# A minibinder for a Clostridium DUF3795 domain-containing protein

Our target is a DUF3795 domain-containing protein from Clostridium, possibly just one domain of it: MGVAFKDVNFNELVNKLAPCCLEDEVCSTCTKEKCLIGYGKECIKGCLKNKVTYVENGYGNIPITDTKLYDKDYVITAIADILKRCKSCQENHYDNCIINVLRNCYEISLFGEGQEYQGSTFMYLNGLKSINEEMADKIFAKYSEK

We start from this 79-residue minibinder: SLARLLRYFYFLISQAEQVLHEFHVRRHPGDEGLQRRALAEANKLRLASKDELEAARSADEFIAVYRRFYDGARRIFGL

In silico complex, binder last:
């Protein structure tokens, strides 16, 4: 777990997740347990507190009923960052890995449901093209930026 | 302004989907597969409706998008 903890840059995860928040203009009362972004924040907080990269029942607790309409550009940036980190790991991500939990949250907000990750960024992006070519192209463009 | 109308209709279709989903869940207790499949389809409709709202330029156009979403969502949830 120490090695896995060092493989995850939690500051960057927060830096990309936080801009996705719709803030007070949309959310006069923040109900984190019903919010894809709020849930992601709580998951990161839990990982930092417990010094792990695993979220207990992480997929099962995703608030899939969050029907808010997020800003596509912020979410595209966030999921592109996740894909850069998957490339760095080179490992299969566990279902309850913080990277997979956050990616699933972003996918629900962009595509309406979670997407399969097939062990490489290239295969993942090709799969997305068959679902929504425009969105996959935007994610790839953002992923390709240095 | 158009920006305020856009945000207002974002809220309306989000709330409508949540309400219809809640009714659907109550009608199909324990069938999580059916519940998730219907929600995923409604989510796809909602995201397509978001694109239509962003192209709308009048109150009448916003209302038309909302009505199409609501009718489609009712159909998806069997209501």
């Amino acid at each position: 777990m120490g090695v896995a903890f060092k493989d995850v840059n939690f500051n960057e995860l927060v830096n990309k997740l936080a801009p996705c928040c719709l803030e007070d203009e949309v959310c006069s009362t923040c109900t984190k347990e019903k919010c894809l972004i709020g849930y992601g924040k709580e998951c990161i907080k839990g990982c930092l507190k417990n010094k792990v990269t695993y979220v207990e029942n992480g997929y099962g607790n995703i608030p899939i009923t969050d029907t808010k309409l997020y800003d596509k550009d912020y979410v595209i940036t966030a999921i592109a960052d996740i894909l850069k980190r998957c490339k760095s790991c080179q490992e299969n991500h566990y279902d309850n890995c913080i990277i997979n939990v956050l990616r699933n949250c972003y996918e629900i907000s962009l595509f309406g449901e979670g997407q399969e990750y097939q062990g490489s960024t290239f295969m993942y992006l090709n799969g997305l093209k068959s679902i929504n070519e425009e969105m996959a192209d935007k994610i790839f463009a953002k992923y390709s930026e240095k | 302004s158009l920006a305020r109308l856009l945000r207002y209709f974002y809220f309306l279709i989000s709330q409508a989907e949540q309400v219809l989903h809640e009714f659907h869940v109550r009608r199909h207790p324990g069938d999580e597969g059916l519940q998730r499949r219907a929600l995923a389809e409604a989510n796809k409709l909602r995201l397509a409706s978001k694109d239509e709202l962003e192209a709308a330029r009048s109150a009448d156009e916003f209302i038309a998008v909302y009505r199409r979403f609501y009718d489609g969502a009712r159909r998806i949830f069997g209501l």

The site combines a target loop, which carries Ile64, Thr65, Thr67 and Leu69, with the end of a target helix, where Phe111 leads into Gly112 and Glu113. The binder's first helix lies along the loop, and its second reaches both parts of the site. Every structure here is a prediction, and every binding outcome is inferred from those models, with nothing measured.

Mutations are always in the binder. Each mutant is built from, and compared with, the best design so far, which we call the incumbent.

1. We begin in the first helix with Glu17Ile, which is predicted to bind much more weakly. The glutamate rests against the target's Thr67, and with isoleucine the binder has no reliable placement. A branched hydrocarbon may be a poor neighbor for this polar part of the loop.

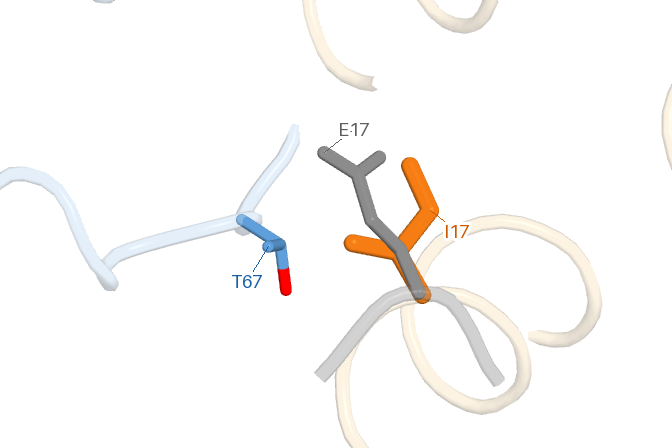
Glu17Ile beside the target's Thr67, with the old side chain in gray, the new one in orange and target residues in blue. In every panel, a dashed line is a polar contact in that particular model; some don't hold up in repeat predictions, and the text doesn't count them.

2. At the same position we try Glu17Tyr. Computed binding goes down sharply. Tyrosine offers a hydroxyl, but on a bulky, rigid ring, and the binder's seat by the target's Thr67 becomes uncertain. The position may prefer a slender, flexible polar side chain.

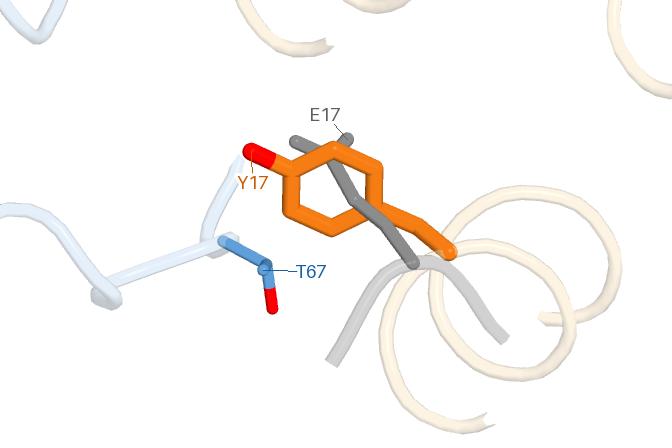
Glu17Tyr next to the target's Thr67.

3. Now Glu17Thr comes with Leu47Met, in the second helix, and the pair is predicted to impair binding severely. In the incumbent, these positions meet the target's Thr67 and Phe111, respectively. Threonine shortens one side chain and methionine makes the other more flexible, but the resulting complex is uncertain, and we cannot divide the blame.

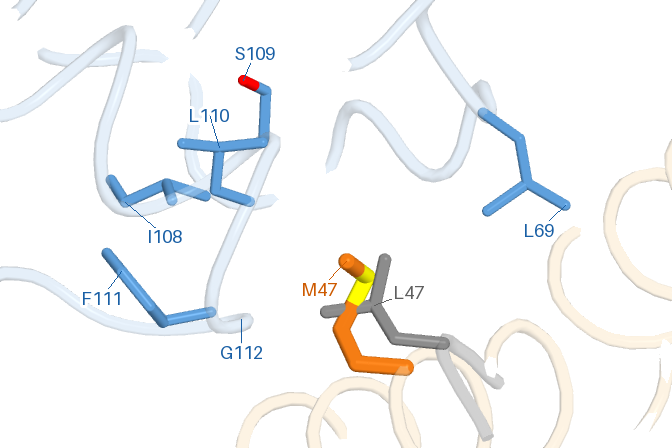
Leu47Met with the target's Leu69 and Ile108 through Gly112.

4. With Leu47Gln alone, computed binding falls a long way. Leucine gives the target's Phe111 a hydrophobic partner, whereas glutamine brings an amide that is costly to take out of water. That mismatch could explain why the mutant finds no convincing fit.

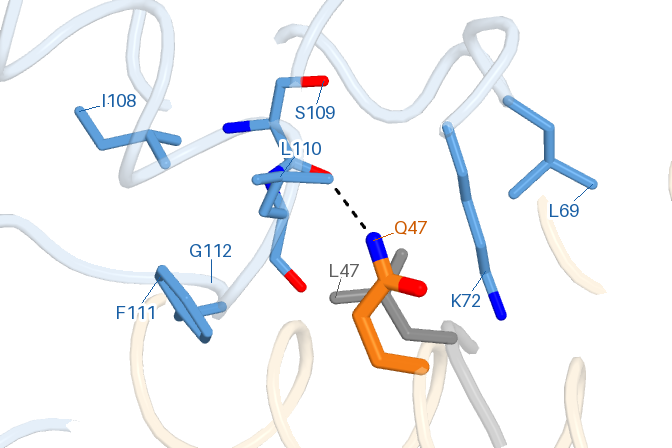
Leu47Gln with the target's Leu69, Lys72 and Ile108 through Gly112.

5. Back in the first helix, Ser14Glu is predicted to bind far more weakly. The serine nestles against the target's Thr67, hydrogen bonding to its side chain and backbone. A long, charged glutamate probably cannot fit so close, and no dependable arrangement of the complex emerges.

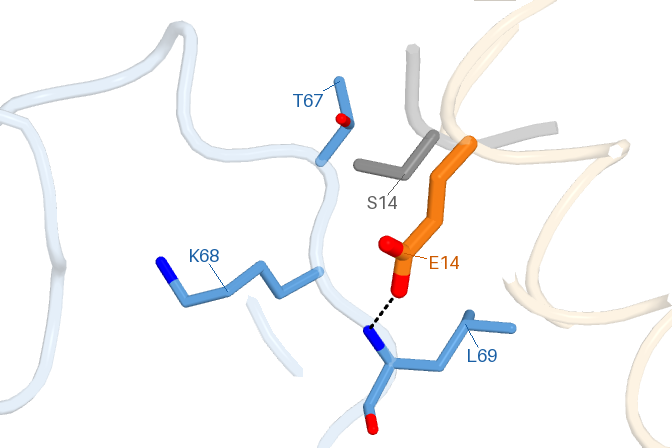
Ser14Glu facing the target's Thr67, Lys68 and Leu69.

6. Next is Ser14Leu, and it is predicted to impair binding greatly. Leucine adds bulk and lacks the hydroxyl that serine presents to the target's Thr67, and the docking is left unresolved. Since leucine is neutral, charge is unlikely to be the whole problem at this position.

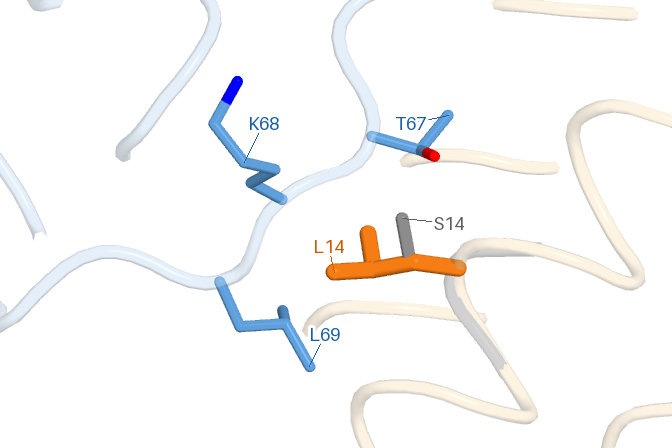
Ser14Leu, laid onto the incumbent's pose, beside the target's Thr67, Lys68 and Leu69.

7. What about Ser14Ala? Computed binding goes down, though less steeply than with glutamate or leucine. Alanine should fit wherever serine does, but its side chain cannot hydrogen bond to the target's Thr67, and the placement is again doubtful. The series suggests that small size and the hydroxyl both matter.

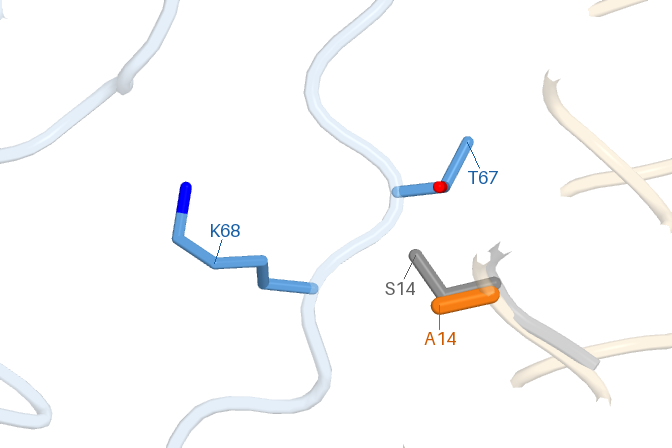
Ser14Ala near the target's Thr67 and Lys68.

8. We turn to the second helix, where Arg46Gln is predicted to bind much more weakly. Arginine lies against the target's Thr67 and Leu69 and donates a hydrogen bond to the Thr67 backbone. The mutant has no clear binding mode, perhaps because glutamine lacks the reach or the positive charge.

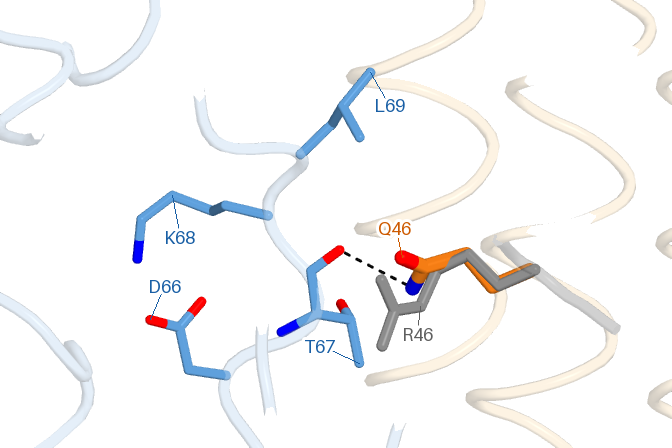
Arg46Gln alongside the target's Asp66, Thr67, Lys68 and Leu69.

9. In the first helix, Arg26Glu is predicted to improve binding, and this mutant becomes the incumbent. Neither arginine nor glutamate keeps a lasting contact with the target, so contacts do not explain the gain. Reversing the charge might alter longer-range electrostatics or the binder's own helix, but that is conjecture.

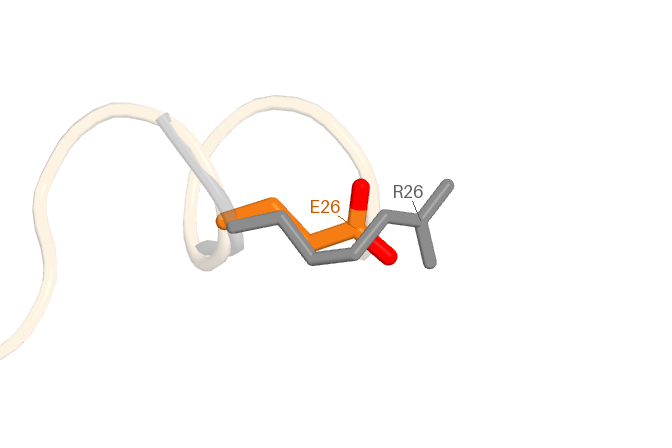
Arg26Glu, with no target residue near enough to draw.

10. Carrying Glu26 forward, we try Leu47Trp, and computed binding drops steeply. The leucine's contact with the target's Phe111 gives way to a poorly defined complex. Tryptophan is hydrophobic too, so the likely trouble is the size and shape of its ring system.

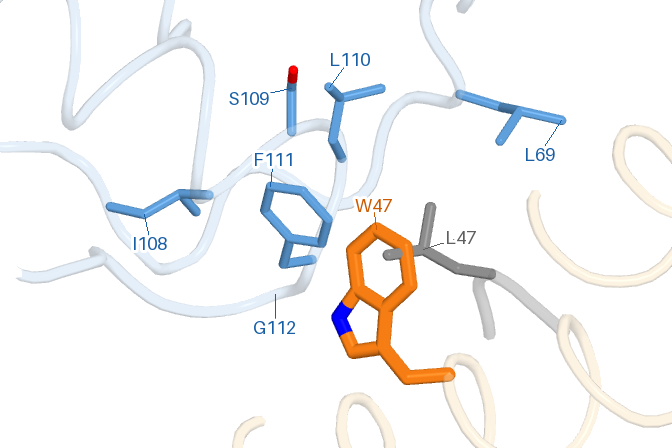
Leu47Trp among the target's Leu69 and Ile108 through Gly112.

11. We return to the first helix with Glu17Gln. This mutant is predicted to bind more tightly, and it takes over as the incumbent. Glutamine only grazes the target's Thr67, where glutamate leans on it. Elsewhere, the binder's Tyr10 and Asn43 gain hydrogen bonds to the target backbone at Thr67 and Ile64, respectively. Meanwhile, the binder's Ser14 loses its backbone-mediated bonds with Thr67, and its Gln18 loses a bond to the backbone of the target's Thr65. Unlike isoleucine, tyrosine or threonine, glutamine removes the charge while preserving glutamate's shape, which may let the helices settle differently along the loop.

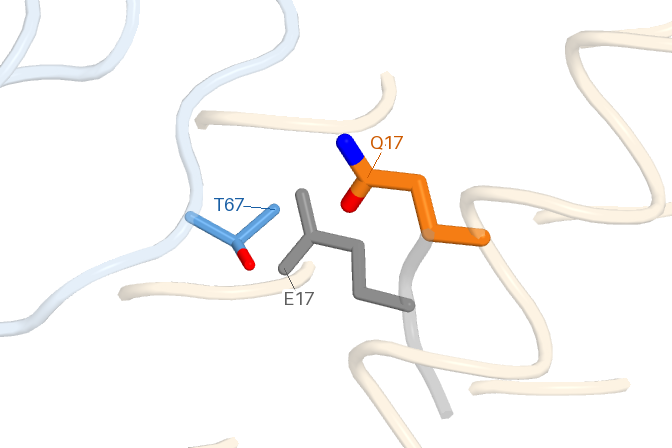
Glu17Gln beside the target's Thr67.

12. Arg36Ile and Asn43Glu arrive together in the second helix and are predicted to impair binding heavily. In the incumbent, Arg36 rests on the target's Ile64 and bonds to the backbone of its Tyr59, while Asn43 bridges the target backbone at Ile64 and Gly112. Neither isoleucine nor charged glutamate has a side-chain hydrogen bond donor. Either mutation, or both, could be why the binder can no longer be placed with confidence.

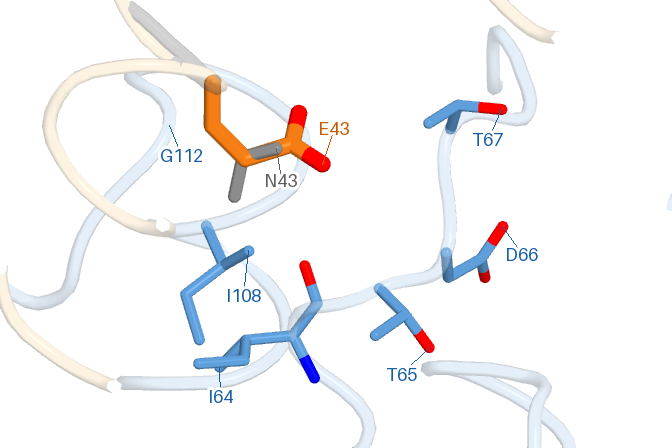
Asn43Glu, laid onto the incumbent's pose, with the target's Ile64 through Thr67, Ile108 and Gly112.

13. In the same helix, Leu39Ala is paired with Lys50Leu. Computed binding goes up, and both mutations pass into the incumbent. Alanine largely gives up leucine's contact with the target's Ile64 and Thr65, while Leu50 takes over lysine's contact with the target's Leu69. The binder's Gln18 regains its bond to the target backbone at Thr65, and its Arg36 adds one at Ile62. A better hydrophobic match at position 50 could help, as could extra room for the loop at position 39, but neither is tested alone.

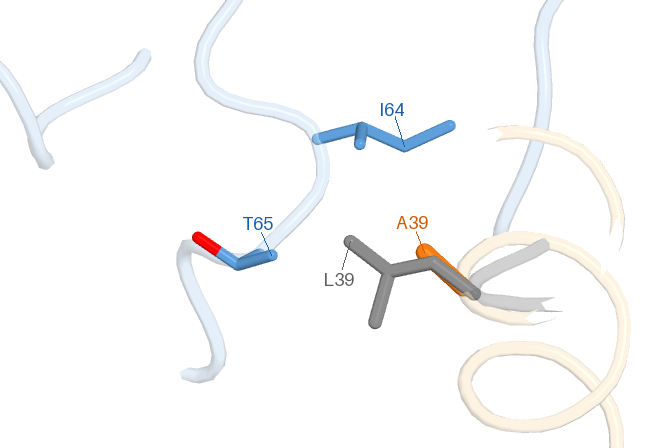
Leu39Ala opposite the target's Ile64 and Thr65.

14. Staying in the second helix, Arg46Asn is predicted to bind far more weakly. By now the arginine simply lies against the target's Thr67, without its earlier hydrogen bond, yet replacing it still leaves the docking uncertain. As with glutamine, the loss of length or charge is a plausible cause.

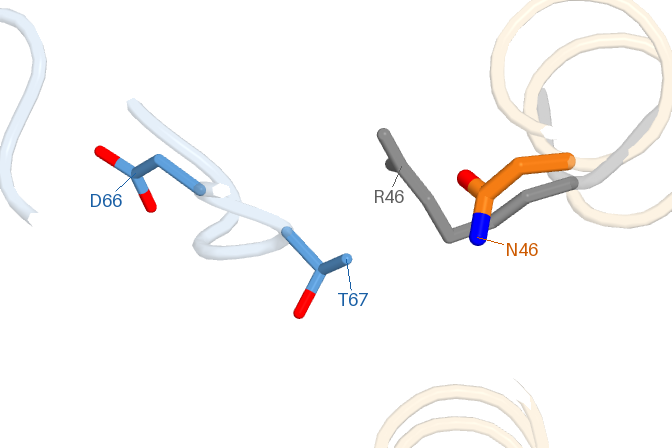
Arg46Asn, laid onto the incumbent's pose, near the target's Asp66 and Thr67.

15. With Tyr10Thr and Gln18Met in the first helix, computed binding goes down by a wide margin. Tyrosine bonds to the target backbone at Thr67 and covers Leu69, whereas threonine just brushes Leu69. Methionine forfeits glutamine's bond to the target backbone at Thr65 and hardly reaches Thr67. Losing these holds on the loop probably explains the fall, though we cannot separate their effects.

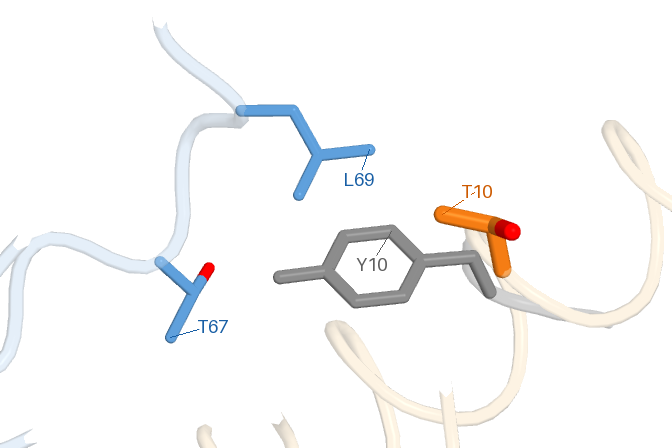
Tyr10Thr with the target's Thr67 and Leu69.

16. Farther along that helix, His21Asn leaves computed binding about level, so the incumbent stays. Histidine sits against the target's Thr65, which asparagine only skims, and the binder's Arg36 loses its bond to the target backbone at Tyr59. These particular contacts seem to allow some latitude.

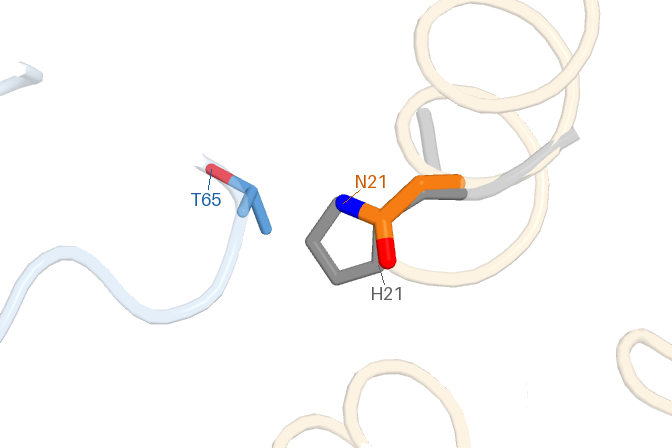
His21Asn next to the target's Thr65.

17. We revisit Leu47Trp, now with Gln17, Ala39 and Leu50 also in place. It is again predicted to impair binding severely. Leucine still meets the target's Phe111 in the incumbent, and tryptophan again yields no trustworthy complex. The intervening mutations apparently make no room for the larger side chain.

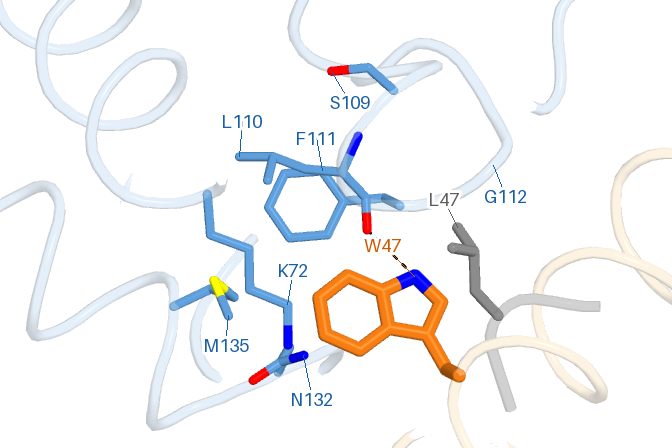
Leu47Trp with the target's Lys72, Ser109 through Gly112, Asn132 and Met135.

The best design overall is therefore mutant 13, which carries Glu17Gln, Arg26Glu, Leu39Ala and Lys50Leu. It is predicted to bind much more tightly than the starting design, and its interface is modelled with confidence.

Here is its sequence: SLARLLRYFYFLISQAQQVLHEFHVERHPGDEGLQRRAAAEANKLRLASLDELEAARSADEFIAVYRRFYDGARRIFGL

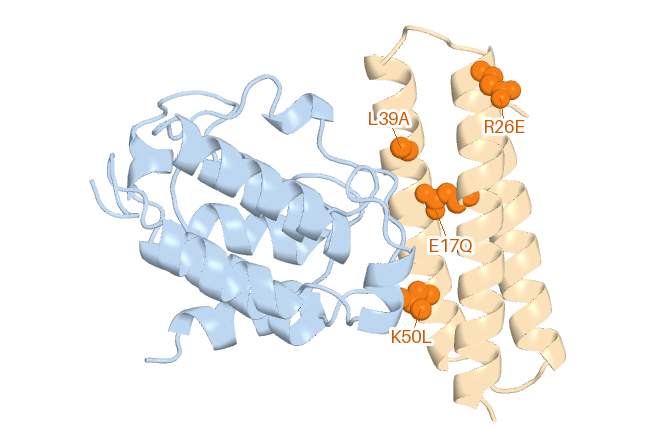
The whole final complex, with the target in pale blue, the binder in pale orange and the side chains that differ from the start as orange spheres.

So what does this target want from a binder? The predictions favor polar side chains that hydrogen bond to its exposed backbone. The binder's Tyr10 reaches the target at Thr67, Gln18 at Thr65, Arg36 at Tyr59, Gly60 and Ile62, and Asn43 at Ile64 and Gly112, although these binder residues are only mutated in pairs. Around the target's Thr67, the favored binder residues are a small, hydroxyl-bearing serine at 14, a neutral, flexible glutamine at 17 and a long arginine at 46.

Beside this polar network, the predictions favor medium-sized hydrophobic side chains, with the binder's Leu47 on the target's Phe111 and its Leu50 on the target's Leu69, the latter accompanied by a small alanine at binder position 39. The binder's Lys44, never varied, keeps a salt bridge to the target's Glu113, and glutamate is preferred to arginine at binder position 26, away from the interface. In the binder, the predictions argue against adding bulk or dropping the hydroxyl at 14, beta-branched or aromatic residues at 17, shorter neutral amides at 46, and a polar or oversized side chain at 47.